Start with a proline. It sits in a surface loop of the target, between a tyrosine and a glycine, and three side chains of the antibody's light chain already rest on it. The target is the acetyl-coenzyme A synthetase of a Peptococcaceae bacterium, possibly just one domain of it; enzymes of this family join acetate to coenzyme A at the expense of ATP. The binder is an antibody Fv, a VH paired with a VL.

The target sequence: MGVCSLRAVQEEMGLIDGRQRDGIVVDRQFVSYFLIESALLEYPGVIEAGAVSDCVDRQDPAESQVLRIFLSLDDSVKVDFEALQEGVKEYIRRKFGFKGPIIVREREKLPMTRSGKIMRTILKEWS
The starting binder: VH: QVQLQQPGAELVKPGASVKLSCKASGYNFTRHFMHWVKQRPGRGLEWIGRILARRGITAYNEKFKSKATLTVDKPSSTAYMALSSLTSADSAVYYCARLAVSLYSSDGYWGQGTTLTVSS VL: QAVVTQESALTTSPGETVTLTCRSSTGAVTDMHVPNWVQEKPDHLFTGLIGGTSNRAPGVPARFSGSLIGDKAALTITGGQTEDEAIYFCALMFGLHWVFGGGTKLTVL

The predicted pose of the binder on its target:
Amino acid sequence: MGVCSLRAVQEEMGLIDGRQRDGIVVDRQFVSYFLIESALLEYPGVIEAGAVSDCVDRQDPAESQVLRIFLSLDDSVKVDFEALQEGVKEYIRRKFGFKGPIIVREREKLPMTRSGKIMRTILKEWS
Amino acid sequence: QVQLQQPGAELVKPGASVKLSCKASGYNFTRHFMHWVKQRPGRGLEWIGRILARRGITAYNEKFKSKATLTVDKPSSTAYMALSSLTSADSAVYYCARLAVSLYSSDGYWGQGTTLTVSS
Amino acid sequence: QAVVTQESALTTSPGETVTLTCRSSTGAVTDMHVPNWVQEKPDHLFTGLIGGTSNRAPGVPARFSGSLIGDKAALTITGGQTEDEAIYFCALMFGLHWVFGGGTKLTVL
Repeated sequence: MGVCSLRAVQEEMGLIDGRQRDGIVVDRQFVSYFLIESALLEYPGVIEAGAVSDCVDRQDPAESQVLRIFLSLDDSVKVDFEALQEGVKEYIRRKFGFKGPIIVREREKLPMTRSGKIMRTILKEWS
Repeated sequence: QVQLQQPGAELVKPGASVKLSCKASGYNFTRHFMHWVKQRPGRGLEWIGRILARRGITAYNEKFKSKATLTVDKPSSTAYMALSSLTSADSAVYYCARLAVSLYSSDGYWGQGTTLTVSS
Repeated sequence: QAVVTQESALTTSPGETVTLTCRSSTGAVTDMHVPNWVQEKPDHLFTGLIGGTSNRAPGVPARFSGSLIGDKAALTITGGQTEDEAIYFCALMFGLHWVFGGGTKLTVL
């Protein structure tokens, strides 16, 4: 059973030669996970942010993307986490135009290297 | 109860460096940003930067990026601000503070400030 | 670079209601700027009053309230008292950075 992947879509767009880049595709434009994470860090109450995606329809990878967001949060926003989730989803949709499902999860800490880079392999395993 | 303890005064010579301290108590030091603020007479308050105690991750006002360095010592729950190449323009009161960073936080805990005098 | 502007001075009387404002050079102030209000009394005694637009800090009297009014953040003192004579600063969050207003000196006569 094959795995849904954006590699072929990105290669057709001229973004890569073989290896898939870390990001989503929105209206045939590449949006990096780094750019999404940088925007999330500017959202009130967000301390750390990590983004990954997958797709669920191998016949339509670009249109079946699911964006998964993991946040480390200031304790104050946890009193109404559902409101934060909906606010973050709307913020991302407005900023990047992404129309697919957005799943927001809270974590105490995100998996980072000593230099502060997101460890994508671990983040993907959380999905 | 949250407390932020700072030394009252520091006297230093031009060209030197100084490391100002802020000892936190009454809360989980690693879970919150510590902010640093400069006050000079007639110039109001200037935000210098912030540090997340858990990871030492910082953000700085561009104006202070080459002047100030923020660090923490987690075992002692102490935040530090080092100021380099001091001039008379650095004479001010320096505060550590917690600011509300979300719509659900009131926060607003301030140290009593350290008066830094740079005098030749 | 954003500039945060407050009234330089206001005068009120005991029992009167006064509203202090906080505006941004970048446009309307919203909840995303996370307005904070801080009171300064002599000698350099800072007390956080309001965070996150409207959240009163523990121990702050109920006469202090925070809101958004038009394009500005606002601090309202309902039934002001002589002890409220102080300098009031607002602070706004712009991304990862913070900017303080110039402060409002409130005189209570």

Residues are counted sequentially along each chain, not by an antibody numbering scheme. The structures and the binding effects are all computed, so take each one as a prediction, not a measurement.

That proline is the target's Pro44. VL Met32, Val34 and Met93 pack against it, and VL Leu96 covers Leu41 nearby. On the VH side, Phe33 and Leu52 lie on the target's Ile47, while Arg54 and Arg55 both form salt bridges with its Glu48. VH Arg31 pairs with two more acids, Asp75 and Glu108. The third VH loop reaches Gly45, Asp74 and the stretch from Ser76 to Asp80. So the surface is mixed: greasy patches with acids set among them.

We begin in that third VH loop with Ser102Trp. Ser102 is small and hydrogen-bonds to the target's Ser76. Predicted affinity falls sharply, and the template stays as it is. The model gives no placement of Trp102 that we can trust, so there are no new contacts to read. A plausible reason is size: a large aromatic ring may not fit where a small polar side chain sits.

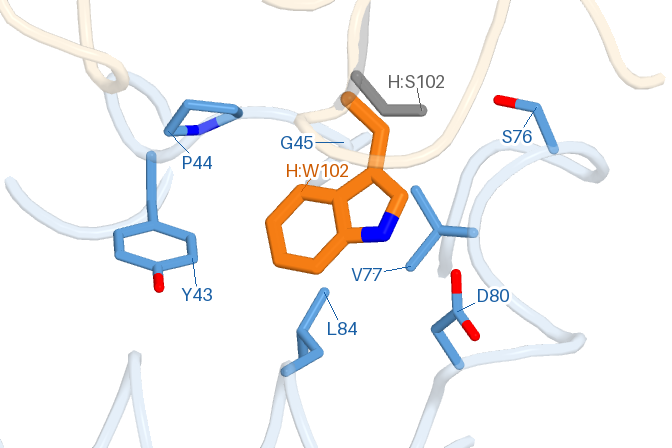
VH Ser102Trp near the target's Tyr43, Pro44, Gly45, Ser76, Val77, Asp80 and Leu84, with the old side chain in gray, the new one in orange and the target in blue. Dashes in these pictures mark polar contacts in a single prediction; the text goes by what most predictions agree on, which may be fewer bonds.

One residue back is Val101Asn, also in VH. Val101 shares a backbone-to-backbone hydrogen bond with the target's Gly45, and its side chain packs against Asp74. Here predicted affinity rises, and this variant becomes the template. The backbone bond survives, the packing on Asp74 goes, and VL Leu96 now also touches Glu42. Perhaps a polar side chain is simply more at ease than a greasy one beside an acid.

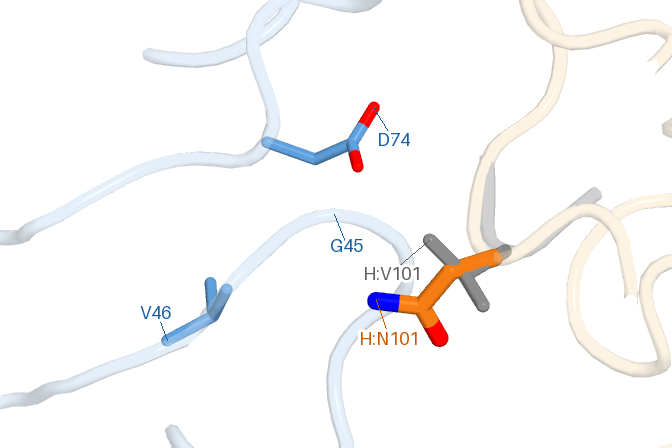
VH Val101Asn beside the target's Gly45, Val46 and Asp74.

The next variant carries three VH substitutions: Leu52Val, Ile57Gln and Leu103Phe. Leu52 packs on the target's Ile47, while Ile57 and Leu103 have no steady contact. The calculation favors the trio, which is carried forward as the template. Val52 keeps its hold on Ile47, Gln57 hydrogen-bonds to Glu48, and Phe103 packs on Tyr43 and Pro44. Around them, VH Arg31 gains a backbone-to-backbone bond with Asp75 and His32 a hydrogen bond to Asp74, while Arg54 loses its salt bridge with Glu48 and Tyr104 loses Ser76 and Val79. Two formerly idle positions now touch the target, which may help, but nothing here separates the three.

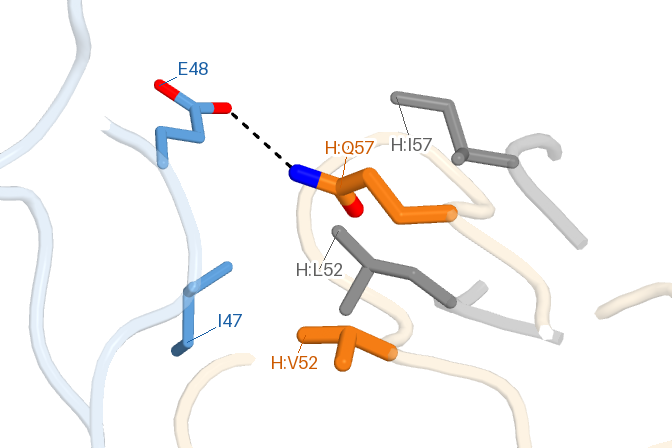
VH Leu52Val and Ile57Gln near the target's Ile47 and Glu48.

Over to the light chain, and VL Gly95Thr. Gly95 only grazes the target's Glu42. The predicted effect is strongly negative, so the template is unchanged. Thr95 does pack on Glu42, and VH Tyr104 picks up Ala83, but VL Leu96 lets go of Leu41. One reading is that losing this greasy contact costs more than the new ones return.

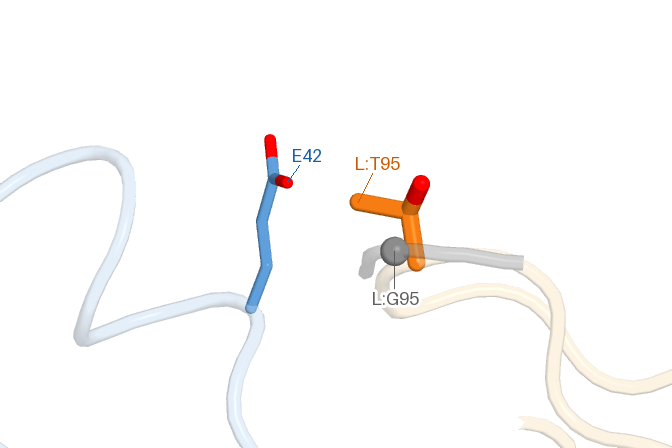
VL Gly95Thr beside the target's Glu42.

VH Asn28Pro takes us to the first VH loop, where Asn28 makes only a faint contact with the target's Asp75. The calculation sees essentially no difference, and the template stays. Pro28 touches Asp75 just as faintly. VH His32 loses its hydrogen bond to Asp74 and Tyr104 its packing on Val77, yet the prediction hardly moves, and the contacts don't explain why.

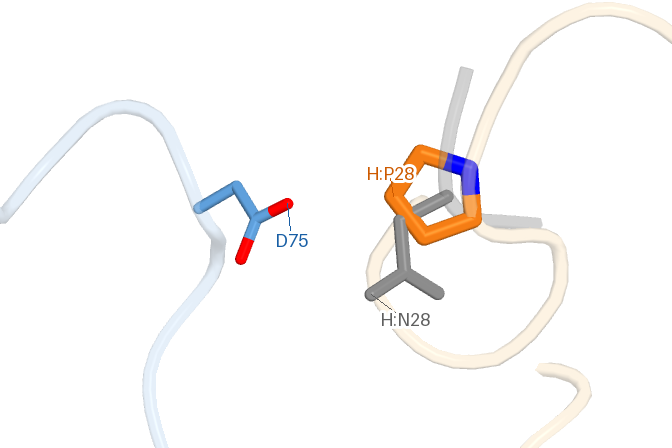
VH Asn28Pro near the target's Asp75.

What about a positive charge at the same place, VH Asn28Arg? The old residue is the same Asn28, skimming Asp75. This one is predicted to be harmless but no improvement, and it isn't carried forward. Arg28 forms salt bridges with both Asp75 and Glu108. Since VH Arg31 already pairs with those two acids, a second arginine may add little.

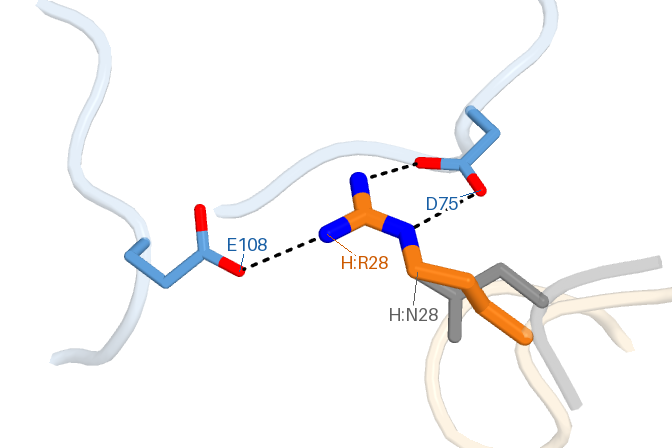
VH Asn28Arg near the target's Asp75 and Glu108.

Now three VH substitutions together: Asn28Asp, Ser102Tyr and Ser105Asp. Asn28 grazes Asp75, Ser102 hydrogen-bonds to Ser76, and Ser105 comes only lightly against Ser76. The combination is strongly disfavored, and the template holds. None of the three new side chains gets a reliable position in the model. Asp28 would bring a negative charge towards an acidic patch, which may hurt, but the variant can't tell us which substitution matters most.

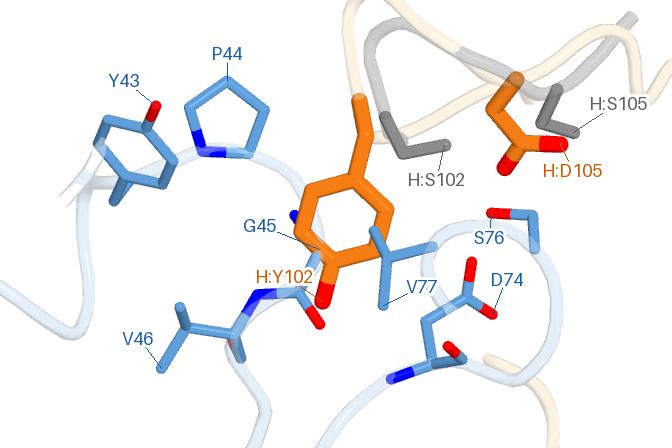
VH Ser102Tyr and Ser105Asp, laid onto the earlier design's pose, with the target's Tyr43, Pro44, Gly45, Val46, Asp74, Ser76 and Val77.

Back to the second VH loop for Gln57Phe. Gln57 is the residue hydrogen-bonded to the target's Glu48. Predicted affinity stays about level, and the template keeps its glutamine. Phe57 gives up that bond and packs on Met112 and Gly116 instead. It looks like an even trade, one polar contact for some greasy ones.

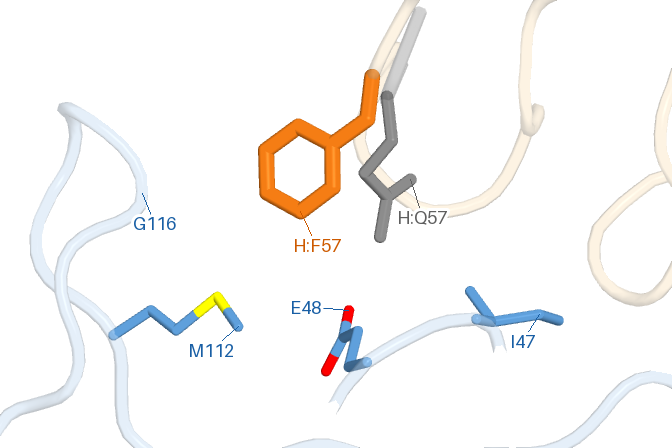
VH Gln57Phe near the target's Ile47, Glu48, Met112 and Gly116.

Two positions along is VH Arg55Tyr. Arg55 is busy: a salt bridge with the target's Glu48, a side-chain hydrogen bond to the backbone of Leu110, and packing on Glu48, Lys109 and Met112. Predicted affinity falls, and the variant is dropped. Tyr55 still packs on Glu48 and Met112, but the salt bridge and the hydrogen bond are gone. Tyrosine has no positive charge to offer an acid, and that probably accounts for much of the loss.

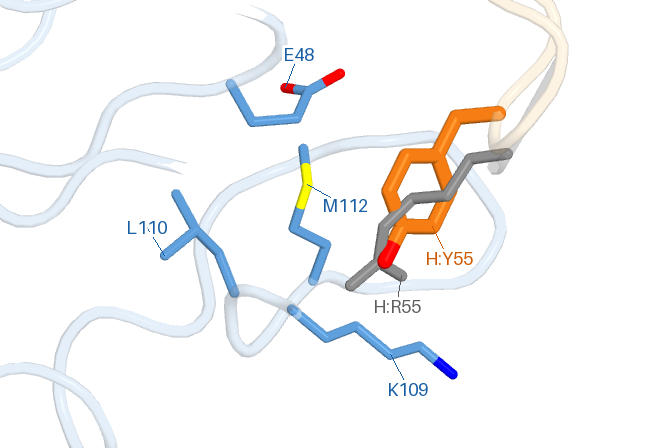
VH Arg55Tyr near the target's Glu48, Lys109, Leu110 and Met112.

The following variant spans both chains: VH Phe33Ala, VH Arg54Pro and VL Gly95Ala. Phe33 packs on the target's Ile47 and Asp74. Arg54 hydrogen-bonds to Ser72 and to the backbone of Glu108, and packs on Lys109. Gly95 merely brushes Glu42. The set is predicted to be very harmful, and the template stands. Ala33 holds nothing steadily, Pro54 barely meets Glu48, and Ala95 packs on Glu42. VH Arg31 loses its salt bridge with Glu108, VH His32 its bond to Asp74, and VL Leu96 its packing on Leu41. Lost contact area is a likely factor, though the blame can't be divided.

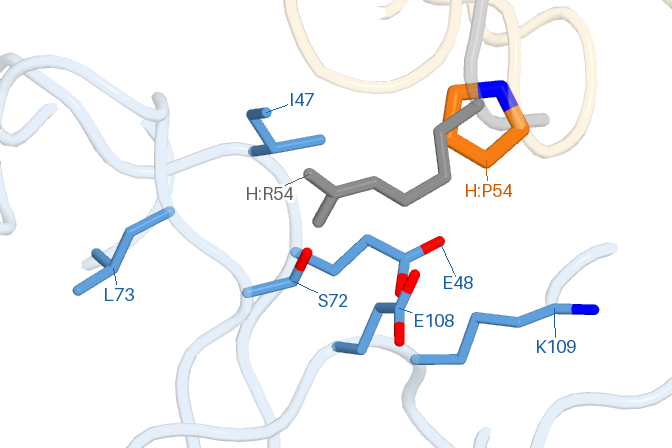
VH Arg54Pro near the target's Ile47, Glu48, Ser72, Leu73, Glu108 and Lys109.

Take the same arginine alone, as VH Arg54Leu. Its bonds to Ser72 and to the backbone of Glu108, and its packing on Lys109, are all at stake. Predicted affinity rises, and leucine enters the template. Leu54 packs on Ile47 and Glu48. Meanwhile VH Arg31 gives up its salt bridges with Asp75 and Glu108 and takes over the hydrogen bonds to Ser72 and the Glu108 backbone; His32 loses Asp74. A greasy side chain suits Ile47, and the neighboring arginine seems to cover for the one removed.

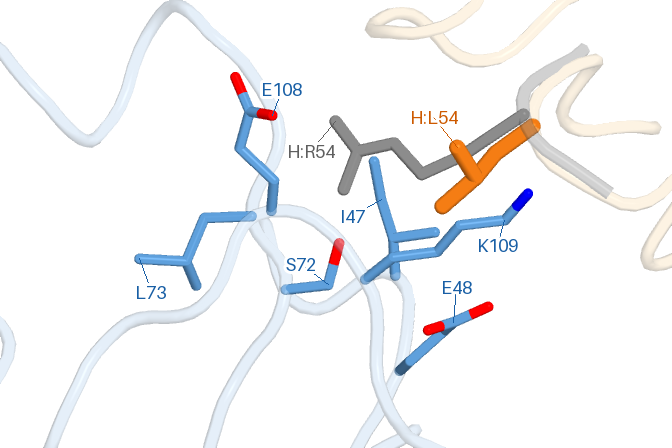
VH Arg54Leu near the target's Ile47, Glu48, Ser72, Leu73, Glu108 and Lys109.

VH Tyr104Phe strips a single hydroxyl from a residue that packs on the target's Val77 and Asp80. The calculation is indifferent, and the tyrosine remains. Phe104 keeps both contacts and adds Ala83, while VH Arg31 no longer sits close to the like-charged Lys78. The aromatic ring probably does most of the work here, and the hydroxyl little.

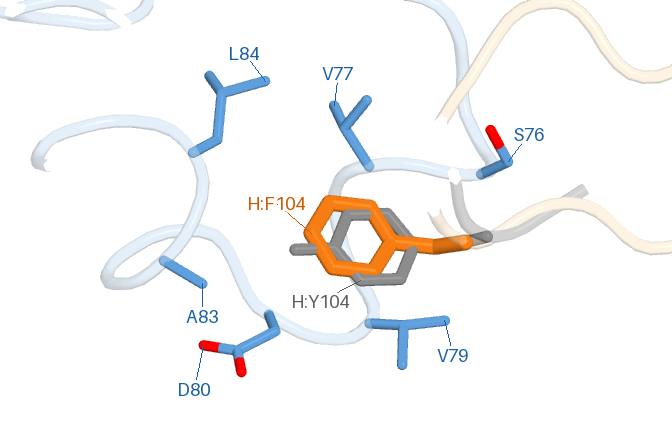
VH Tyr104Phe near the target's Ser76, Val77, Val79, Asp80, Ala83 and Leu84.

Another VH trio: Arg55Asp, Phe103Tyr and Tyr104Asn. Arg55 has the contacts we saw, with its charge also close to that of Lys109. Phe103 packs on Tyr43 and Pro44, and Tyr104 on Val77 and Asp80. Predicted affinity drops steeply, so the template carries on. The model can't place the new side chains with confidence. Asp55 would set a negative charge against Glu48, a plausible part of the trouble, but the three effects remain tangled.

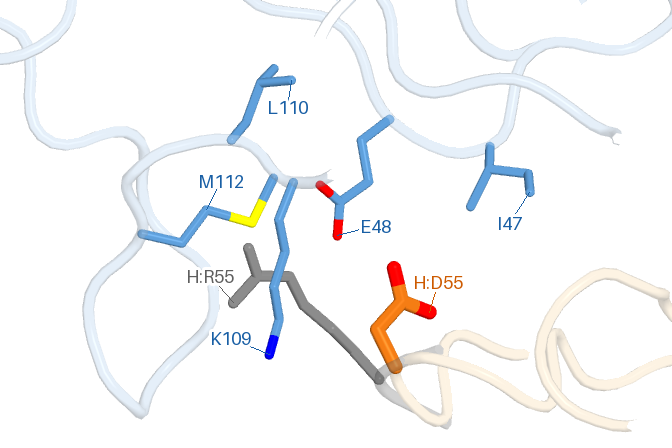
VH Arg55Asp, laid onto the earlier design's pose, with the target's Ile47, Glu48, Lys109, Leu110 and Met112.

With VH Arg55Phe, the arginine that bridges to Glu48 and bonds to the Leu110 backbone gives way to a purely greasy ring. The predicted effect is negative, and the template keeps Arg55. Phe55 still packs on Glu48, Lys109 and Met112, so what disappears is the polar part. That again points to the charge and hydrogen bond as what counts.

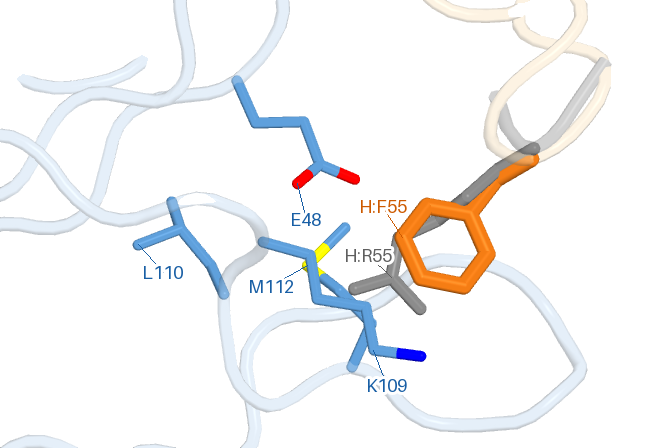
VH Arg55Phe near the target's Glu48, Lys109, Leu110 and Met112.

In the light chain, VL Leu96Trp replaces a leucine that packs on the target's Leu41 and Glu42. It is disfavored by the calculation, and leucine stays. Trp96 hardly reaches Glu42 and no longer touches Leu41. More bulk doesn't bring more contact; the larger ring may just fit poorly.

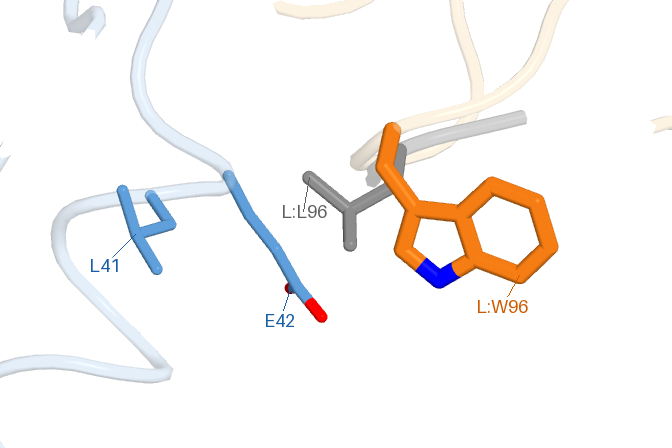
VL Leu96Trp near the target's Leu41 and Glu42.

Then a mixed set: VH Arg55Leu, VH Ser102Gly and VL Gly95Thr. Arg55 brings its salt bridge and hydrogen bond, Ser102 its bond to Ser76, and Gly95 its slight touch on Glu42. The result is predicted to be severely harmful, and the template is kept. No dependable placement emerges for any of the three. Leu55 can't replace the arginine's charge, and Thr95 alone is already strongly disfavored, but the shares can't be separated.

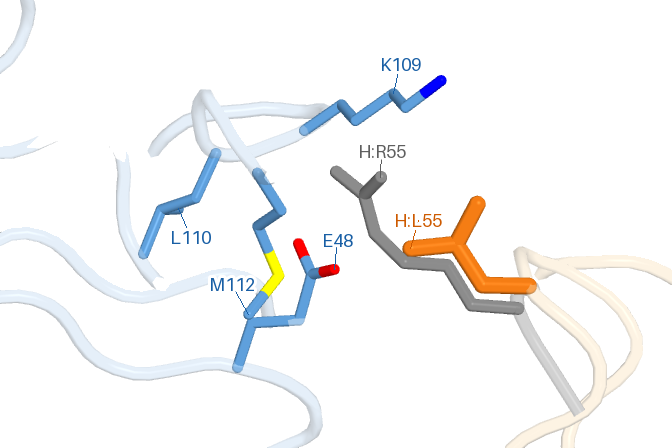
VH Arg55Leu near the target's Glu48, Lys109, Leu110 and Met112.

The best design overall is therefore the template with VH Val52, Leu54, Gln57, Asn101 and Phe103, and its predicted gain over the starting binder is large.

The best design: VH: QVQLQQPGAELVKPGASVKLSCKASGYNFTRHFMHWVKQRPGRGLEWIGRIVALRGQTAYNEKFKSKATLTVDKPSSTAYMALSSLTSADSAVYYCARLANSFYSSDGYWGQGTTLTVSS VL: QAVVTQESALTTSPGETVTLTCRSSTGAVTDMHVPNWVQEKPDHLFTGLIGGTSNRAPGVPARFSGSLIGDKAALTITGGQTEDEAIYFCALMFGLHWVFGGGTKLTVL

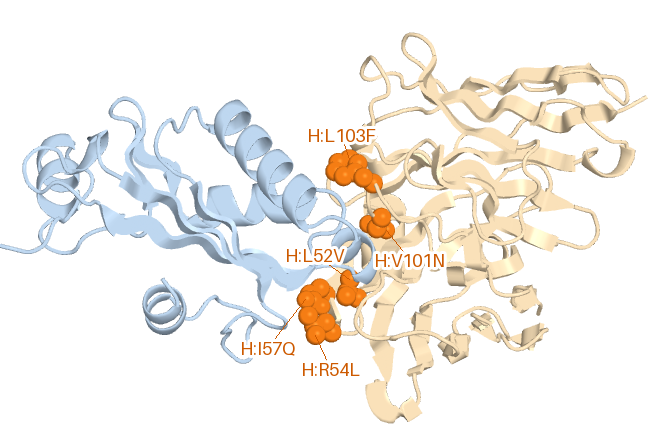
The whole final complex, with the target in pale blue, the binder in pale orange and the side chains that differ from the start as orange spheres.

So what does this target want? Around Pro44 and Leu41, the predictions favor fitted, greasy side chains: VL Met32, Val34, Met93 and Leu96, with VH Phe103 joining on Tyr43 and Pro44, though its own share is untested. Tryptophan at VL 96 is disfavored, and VL 95 is best left as glycine, since threonine there costs a lot.

On Ile47, they favor VH Phe33, Val52 and Leu54, though only the leucine is tested alone. Beside it, Glu48 wants a positive charge: keep VH Arg55, because neither tyrosine nor phenylalanine makes up for it. VH 57 is more forgiving, with glutamine and phenylalanine about equal.

In the third VH loop, asparagine at 101 is favored near Asp74, a small serine at 102 is far better than tryptophan, and an aromatic ring at 104 serves with or without its hydroxyl. VH 28 offers little to gain: proline and arginine both leave the prediction flat. Above all, the predictions advise against bulk where a small residue fits, and against giving up the arginine that answers Glu48.